The target is a bacterial EndoU nuclease domain-containing protein from Flavobacteriaceae, possibly just one domain of it.

Target sequence: MLPRNWSLERIKEEVAWVYENTVAKGVDPDFINSKGHKFYDGLTSEKSFRIRIEIKNENIINAHPKL

Starting nanobody, numbered sequentially along the chain: QVQLVESGGGLVQPGGRLRLSCAASGFDFRAKSMQWYRQSPGTERELVAAIGRRGDMTDYGDSVKGRFTISRDNAKTTVYLEMNSLKPEDTATYYCSALVNLRLYWGRGTQVTVSS

Structure prediction before any mutation:
């Protein structure tokens, strides 16, 4: 679960931060599932925890905290 | 040089089991996800199993779910495929695979034959 005190805007900003520091930099994915979807675990901007993003065709289709 | 070397294949009876190993070298193994693929003559390679770089995420092809288990040992830079309840349709060349710097690498493969 994401921190309860995070606004939707903060969540979107942090997901974008993770994308910019993984997918956009050409980092290898942490995992590729059977459908070819790529998963990236990236630290939040404050480096407090990781967010896992799921990528299909260069688009974020899911994001959740990795605790 | 990226190297992936599969072993553990062989001839086994239906219902039997095998454990495949893939020894990896030439890259930062702890930083990369790993996969097993297989290919029978006249078919395309198909994903069998996938494991995330930390080992916390796994996925399987539908035909092997519940029978095969992928695992990794980062200290030995090795990925495994435990194959149980083997069927004739599991007969194939099994390939270890890794995506390294956005390039897909393959081993030479190991043959698994399930026949009575």
């Amino acid at each position: 679960m994401l921190p309860r005190n995070w606004s939707l805007e903060r969540i979107k900003e942090e997901v974008a931060w993770v994308y910019e520091n993984t997918v956009a930099k050409g980092v290898d994915p942490d995992f590729i599932n059977s459908k070819g979807h790529k998963f990236y675990d990236g630290l939040t901007s404050e480096k407090s925890f990781r967010i896992r993003i799921e990528i299909k065709n260069e688009n974020i289709i899911n994001a959740h905290p990795k605790l | 040089q990226v190297q992936l070397v599969e072993s553990g294949g062989g001839l086994v009876q239906p219902g039997g089991r095998l454990r495949l190993s893939c020894a990896a070298s030439g890259f930062d193994f702890r930083a990369k996800s790993m996969q097993w693929y297989r290919q029978s003559p006249g078919t395309e390679r198909e994903l069998v199993a996938a494991i995330g770089r930390r080992g916390d995420m796994t996925d399987y092809g539908d035909s092997v779910k519940g029978r095969f288990t992928i695992s990794r040992d980062n200290a030995k830079t090795t990925v495994y495929l435990e194959m149980n309840s083997l069927k004739p349709e599991d007969t194939a060349t099994y390939y270890c695979s890794a995506l390294v710097n956005l390039r897909l690498y393959w081993g030479r493969g190991t043959q698994v034959t399930v026949s009575s």

All structures and binding outcomes here are computed predictions, and none has been tested by experiment.

## Candidate 1: Ser33Gly and Gly52Tyr

The nanobody's Ser33, in CDR1, only brushes the target from Pro29 to Ile32, while Gly52, in CDR2, grazes target Asp30 and Phe31. Mutating them to glycine and tyrosine is predicted to be very harmful. The model cannot place the nanobody with confidence, so there are no contacts to interpret and either mutation could be responsible. The starting design remains the parent sequence, the best design so far.

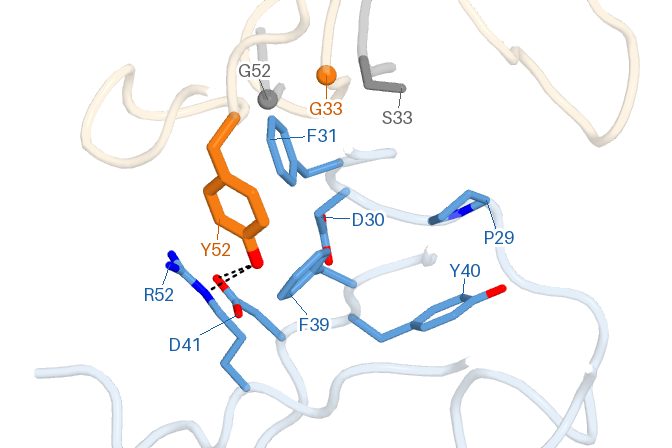
Ser33Gly and Gly52Tyr near target Pro29, Asp30, Phe31, Asp41 and Arg52, with old side chains in gray, new ones in orange and target residues in blue. Here and below, any dashes link polar atoms that lie close in one sampled model; the text goes by what most predictions agree on, which may be fewer bonds.

## Candidate 2: Gly52His

This time Gly52, with its faint touch on target Asp30 and Phe31, changes alone to histidine. Predicted binding is improved, and His52 joins the parent sequence.

The new ring rests against both residues and hydrogen bonds to the target's Asp41 and Arg52. Histidine can both donate and accept hydrogen bonds, which probably suits this pair of opposite charges. The gain appears to outweigh a lost salt bridge between nanobody Arg54 and target Asp30.

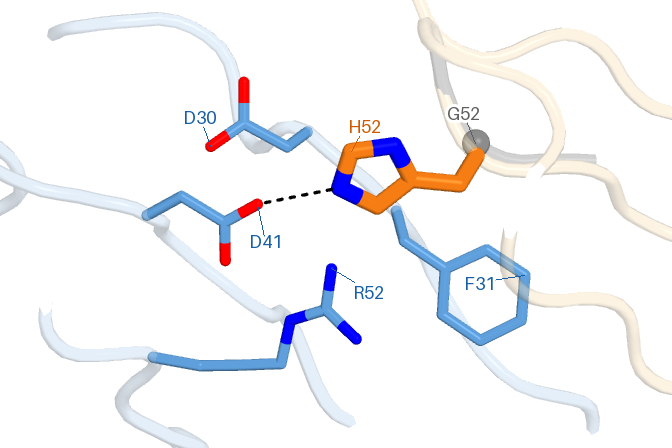
Gly52His with target Asp30, Phe31, Asp41 and Arg52.

## Candidate 3: Leu99Phe

In CDR3, Leu99 lies against the target's Pro29. Phenylalanine in its place is predicted to be harmful, so leucine stays.

Phe99 keeps Pro29 and also reaches target Ile32, which means the contacts alone don't explain the result. A rigid aromatic ring may simply fit this spot less comfortably.

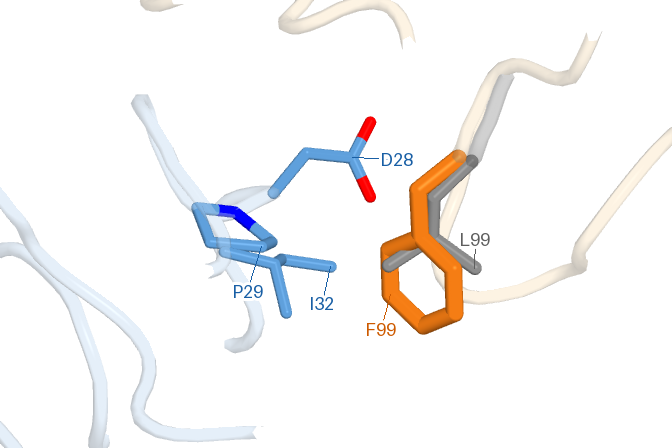
Leu99Phe with target Asp28, Pro29 and Ile32.

## Candidate 4: Lys32Arg and Ile51Leu

The nanobody's Lys32 leans on target Asp28 and forms a salt bridge with it, while Ile51 has only marginal contact with target Phe31. With arginine and leucine at these positions, predicted binding is sharply reduced, and neither is kept.

Arg32 holds the salt bridge but loses the packing, and Leu51 makes no lasting contact. The whole nanobody shifts: framework Leu47 leaves target Ser34, His52 loses its hydrogen bond to Asp41, and Arg53 loses its backbone bond to Asp30. Even conservative mutations can apparently unseat this interface, though we can't tell which one does it.

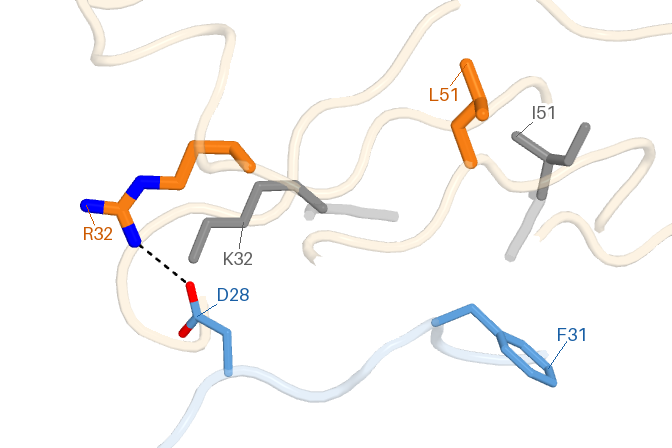
Lys32Arg and Ile51Leu with target Asp28 and Phe31.

## Candidate 5: Arg53His and Arg54Asn

Arg53 in CDR2 grips target Asp30 through packing, a salt bridge and a backbone-to-backbone hydrogen bond. Its neighbor Arg54 pairs with target Asp41 but sits near the like charges of target Arg52 and Lys66. Replacing them with histidine and asparagine is predicted to be strongly harmful, and the parent sequence stands.

His53 still touches and hydrogen bonds to Asp30, without the salt bridge or the backbone pairing. Asn54 finds no stable partner, and nanobody Lys32 stops packing against Asp28. The looser hold on Asp30 is a plausible cause, but the two mutations are not separated here.

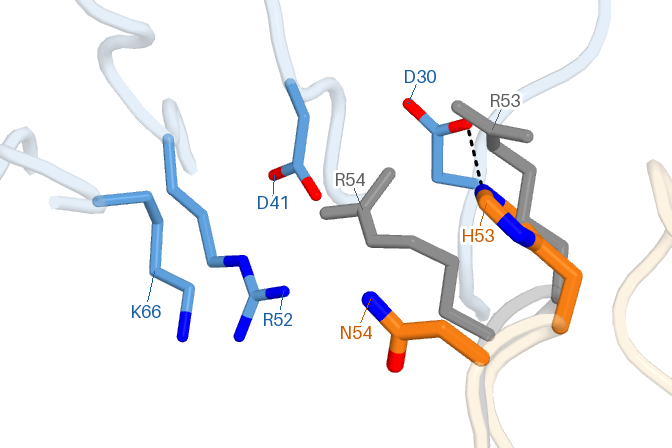
Arg53His and Arg54Asn with target Asp30, Asp41, Arg52 and Lys66.

## Candidate 6: Asp59Ile

The nanobody's Asp59 sits against target Phe31, Asn33 and Ser34, hydrogen bonding to both the backbone and side chain of Ser34. Isoleucine here leaves predicted binding greatly reduced, so Asp59 is retained.

No reliable bound arrangement emerges. An isoleucine side chain cannot form hydrogen bonds, which suggests that the polar links to Ser34 are an important anchor.

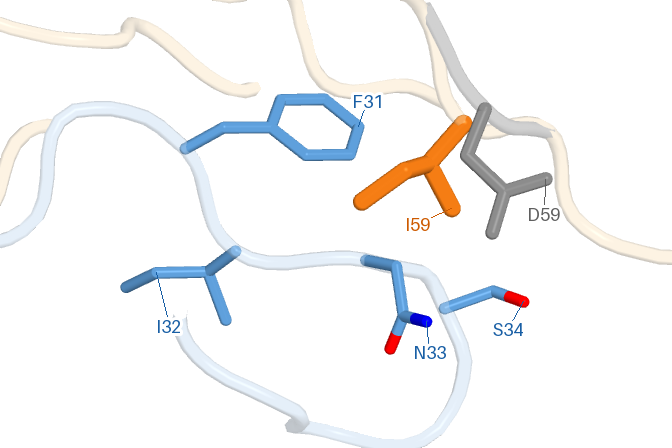
Asp59Ile laid onto the parent's pose, with target Phe31, Ile32, Asn33 and Ser34.

## Candidate 7: Leu99His

Back in CDR3, the leucine resting on target Pro29 becomes histidine. The mutation is predicted to be harmful and is dropped.

His99 trades Pro29 for target Ile32. Elsewhere, nanobody Arg54 is no longer close to the like charge of target Lys66, but that doesn't rescue the candidate. Both rings tried at 99 do worse than leucine, hinting that this nonpolar patch prefers an aliphatic chain.

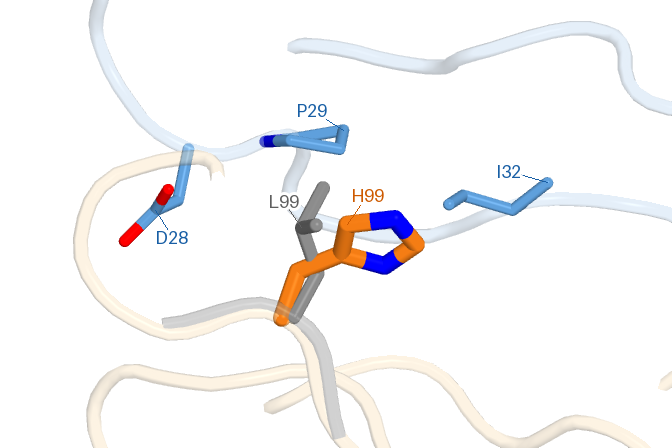
Leu99His with target Asp28, Pro29 and Ile32.

## Candidate 8: Leu99Met and Leu104Thr

Leu99, still on target Pro29, now becomes methionine, while Leu104, a CDR3 residue with no consistent target contact, becomes threonine. Together they are predicted to be helpful, and both enter the parent sequence.

Met99 spans the target's Pro29, Ile32 and Lys38, and nanobody Ser33 settles against Phe31. A flexible, nonpolar chain may follow this surface better than a ring can. Thr104 stays clear of the target, but it could act indirectly, so the credit belongs to the pair.

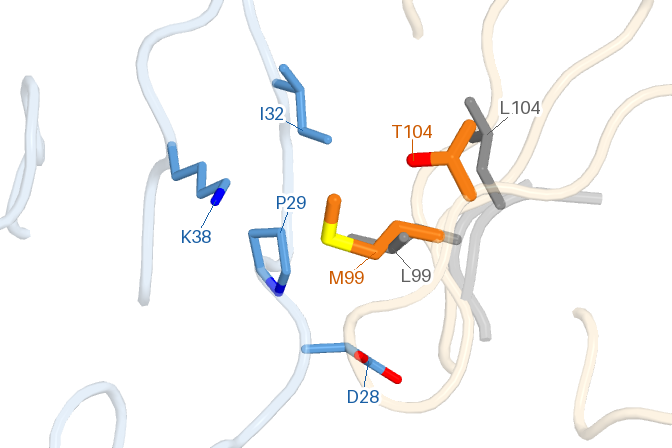
Leu99Met and Leu104Thr with target Asp28, Pro29, Ile32 and Lys38.

## Candidate 9: Ser33Leu and Arg54Ser

The nanobody's Ser33, now touching target Phe31, changes to leucine. Arg54, bridged to target Asp41 but close to target Arg52 and Lys66, changes to serine. Predicted binding is improved, and both mutations are carried forward.

Leu33 covers the target from Pro29 through Ile32, and nanobody Gln35 gains a hydrogen bond to the Ile32 backbone, although Met99 lets go of Lys38. Ser54 has no regular contact, so the salt bridge and the repulsion disappear together. Fuller packing, relief of that repulsion, or both could explain the gain. Either way, this design can do without Arg54.

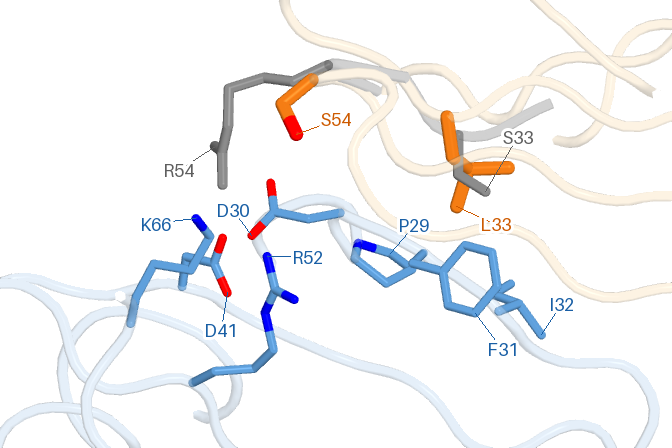
Ser33Leu and Arg54Ser with target Pro29, Asp30, Phe31, Ile32, Asp41, Arg52 and Lys66.

## Candidate 10: Met99Asp

Met99 lies across the target's Pro29 and Ile32. Swapping it for aspartate is predicted to be very harmful, and methionine remains.

The model no longer settles on a trustworthy complex. A short, charged side chain is probably a poor match for these nonpolar residues, and nearby target Asp28 may repel it too.

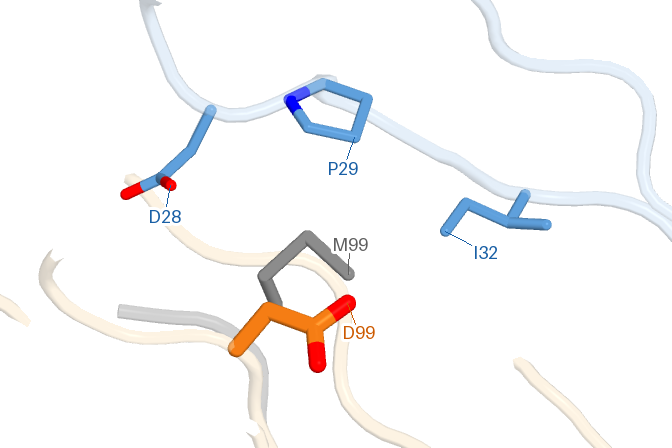
Met99Asp laid onto the parent's pose, with target Asp28, Pro29 and Ile32.

## Candidate 11: Met57Phe and Val100Phe

Met57 in CDR2 nestles against target Phe31, Phe39 and Arg52, while Val100 in CDR3 just skims Asp28. When both become phenylalanine, predicted binding is reduced, and the parent sequence is kept.

Each ring meets the same partners as the residue it replaces. The losses come elsewhere, as nanobody Lys32 and Leu102 stop packing against target Asp28 and Gly26, respectively. Extra bulk at either site may nudge the loops out of place.

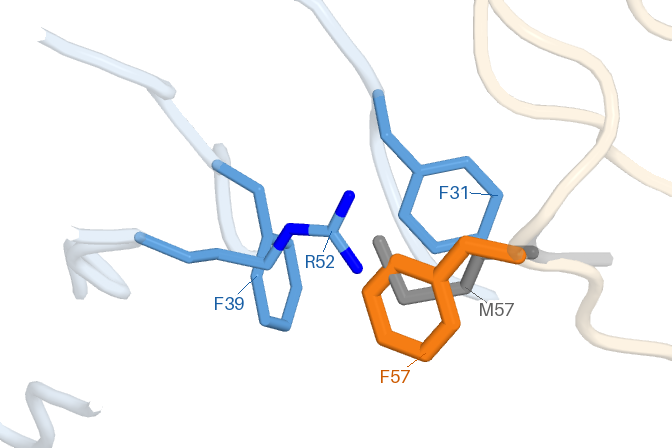
Met57Phe with target Phe31, Phe39 and Arg52.

## Candidate 12: Leu102His

The CDR3 residue Leu102 touches target Gly26 and uses its backbone to hydrogen bond with Asp28. Histidine here is predicted to be harmless, with no clear gain either, so the parent sequence keeps leucine.

His102 preserves both interactions and adds a hydrogen bond to the Gly26 backbone. The new bond may merely replace one with water, and the backbone link to Asp28 works with either side chain.

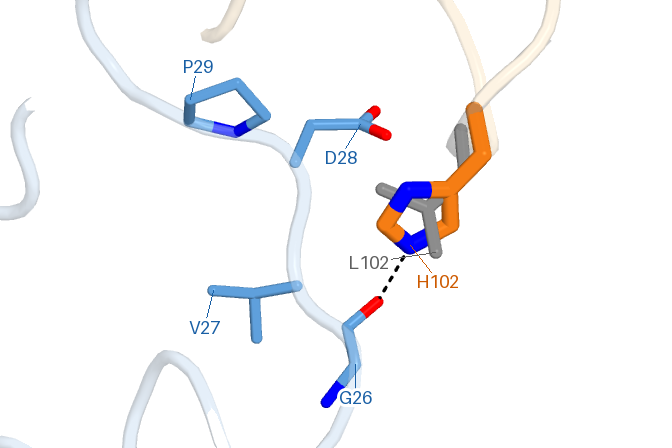
Leu102His with target Gly26, Val27, Asp28 and Pro29.

## Candidate 13: Met57Leu and Thr58Leu

Leucine replaces both Met57, the nanobody's contact with target Phe31, Phe39 and Arg52, and Thr58, which lightly touches Phe31. Predicted binding is severely reduced, and the pair is discarded.

The nanobody's placement becomes too uncertain to read. Branched leucine may fit less well than methionine at 57, or the mutation at 58 may disturb CDR2.

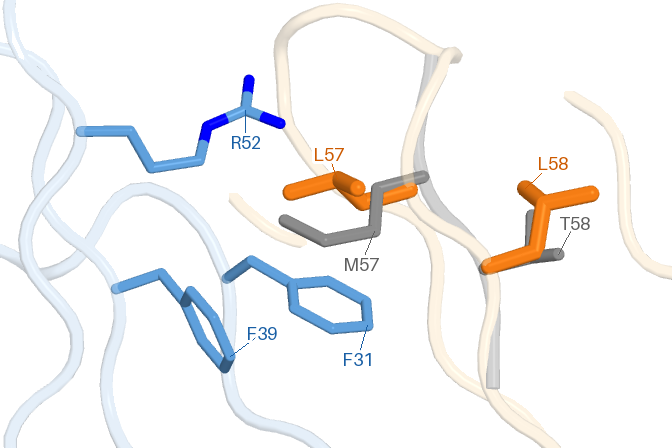
Met57Leu and Thr58Leu laid onto the parent's pose, with target Phe31, Phe39 and Arg52.

## Candidate 14: Leu33Ile

The nanobody's Leu33 contacts target Pro29, Asp30, Phe31 and Ile32. Its isomer, isoleucine, is predicted to be harmful here and is not adopted.

Ile33 keeps the other partners but loses Pro29. Isoleucine branches closer to the backbone, so shape, more than hydrophobicity, likely makes the difference.

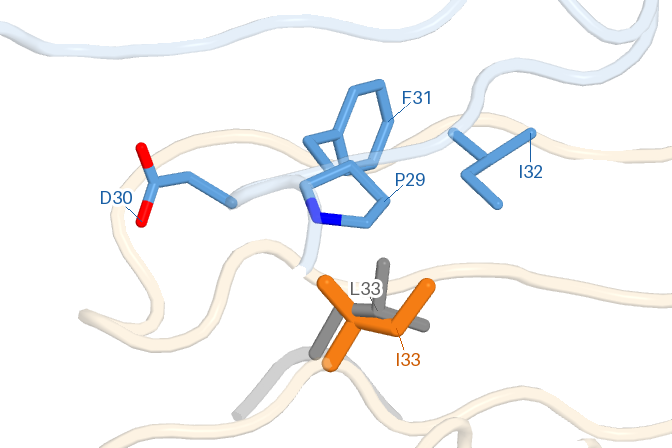
Leu33Ile with target Pro29, Asp30, Phe31 and Ile32.

## Candidate 15: His52Tyr and Arg53Tyr

The nanobody's His52 rests on target Asp30 and Phe31 and hydrogen bonds to target Asp41 and Arg52. Arg53 holds Asp30 by backbone and side chain, near the like charge of target Arg50. Making both tyrosine is predicted to be highly harmful, so the parent sequence stays as it is.

Tyr52 keeps histidine's interactions and adds packing against target Arg52 and Lys66. Tyr53 still touches Asp30 but loses the salt bridge and backbone bond. Nanobody Lys32 also loses its packing on Asp28, and Gln35 and Met99 part from target Ile32. As in candidate 5, suspicion falls on the loss of Arg53, though the larger ring at 52 may contribute.

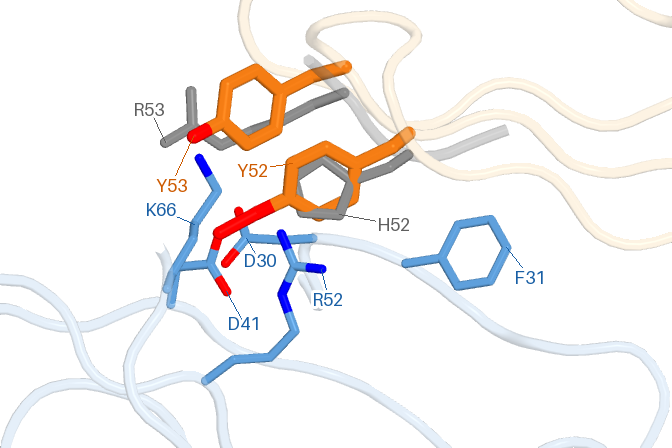
His52Tyr and Arg53Tyr with target Asp30, Phe31, Asp41, Arg52 and Lys66.

## Candidate 16: Ala50Tyr and Asp56Ala

In CDR2, Ala50 sits against target Phe31, and Asp56 forms salt bridges with target Arg52 and Lys66. With tyrosine at 50 and alanine at 56, predicted binding is greatly reduced, and neither mutation is kept.

The model finds no dependable way to seat the nanobody. Tyrosine may crowd Phe31, and alanine cannot form the salt bridges, so either could be to blame.

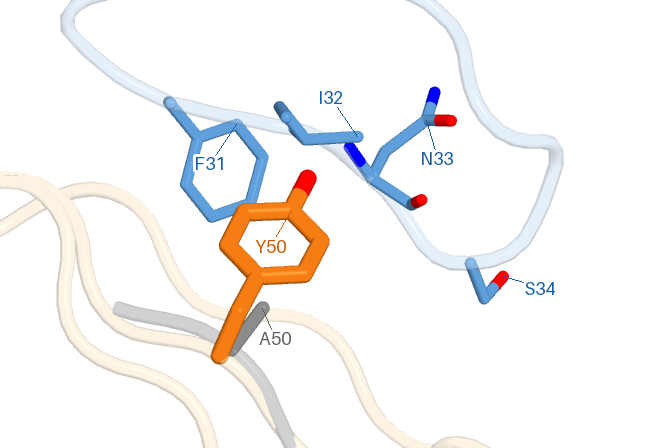
Ala50Tyr laid onto the parent's pose, with target Phe31, Ile32, Asn33 and Ser34.

## Candidate 17: Ala50Glu

Now Ala50, the nanobody's small contact with target Phe31, changes alone to glutamate. This is predicted to be very harmful, and alanine stays.

Glu50 forms salt bridges with target Arg52 and Lys66, but in a shifted complex. Nanobody Gln35 now meets Phe31 and Met57 reaches target Arg50 and Lys66, while Lys32 loses Asp28 and Leu33 loses Pro29. The original arrangement seems to need a small residue at 50, and the new salt bridges don't compensate for leaving it.

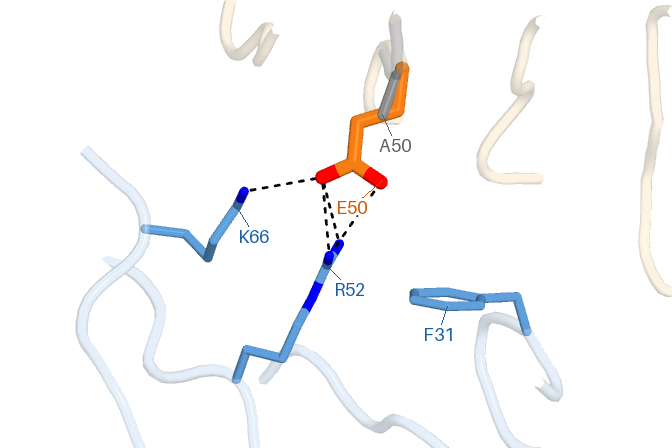
Ala50Glu with the parent laid onto the new pose, alongside target Phe31, Arg52 and Lys66.

## Candidate 18: Arg53His and Met57Asp

Arg53, the nanobody's grip on target Asp30, becomes histidine, and Met57, lying against target Phe31, Phe39 and Arg52, becomes aspartate. Predicted binding is reduced, and both mutations are set aside.

His53 again touches and hydrogen bonds to Asp30 without the salt bridge or backbone pairing. Asp57 gives up methionine's packing for salt bridges with target Arg52 and Lys66. Meanwhile, nanobody Asp56 loses its own bridge to Arg52, and Gln35 and Met99 lose target Ile32. The new charge may partly compete with Asp56, though the cost can't be assigned to one mutation.

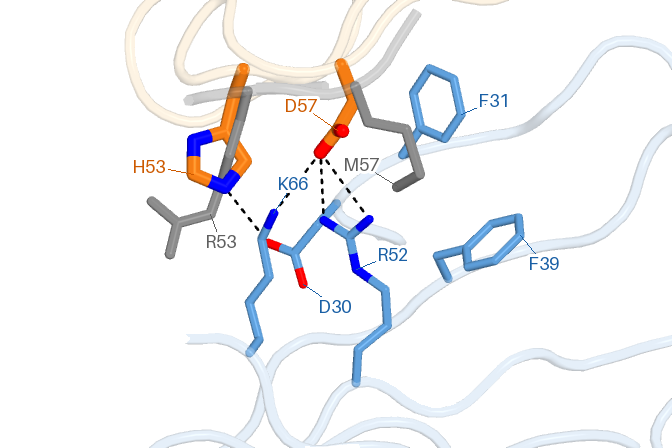
Arg53His and Met57Asp with target Asp30, Phe31, Phe39, Arg52 and Lys66.

## What the target wants

The best design is candidate 9, which carries Ser33Leu, Gly52His, Arg54Ser, Leu99Met and Leu104Thr. Its predicted binding is greatly improved over the start, and its interface is modelled with confidence.

Final sequence: QVQLVESGGGLVQPGGRLRLSCAASGFDFRAKLMQWYRQSPGTERELVAAIHRSGDMTDYGDSVKGRFTISRDNAKTTVYLEMNSLKPEDTATYYCSAMVNLRTYWGRGTQVTVSS

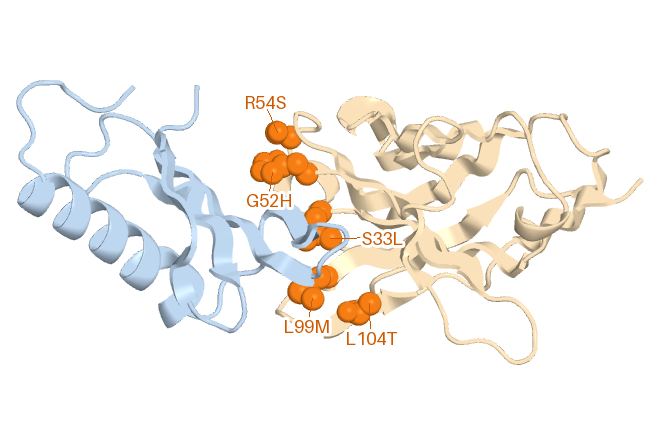
The whole final complex, with the target in pale blue, the nanobody in pale orange and side chains that differ from the start as orange spheres.

The predictions favor closely fitted nonpolar side chains along the target's Pro29 to Ile32 stretch: leucine at nanobody position 33, methionine at 99, and a small alanine at 50 against Phe31. They also favor keeping Met57 against target Phe31 and Phe39, although it was never mutated alone.

Around this core, the preferred designs match the target's polar groups. Nanobody His52 bonds to target Asp41 and Arg52, and Asp59 anchors Ser34. Lys32 and Arg53 offer positive charges to target Asp28 and Asp30, while Asp56 offers a negative one to target Arg52 and Lys66, though these pairings were only tested in double mutants. The nanobody backbone at 101 and 102 holds Asp28, with leucine or histidine acceptable at 102, and position 54 needs no target contact.

The predictions argue against rings or a negative charge at nanobody position 99, isoleucine at 33 or 59, and large residues at 50. Above all, they discourage chasing an extra contact or salt bridge at the expense of the existing fit.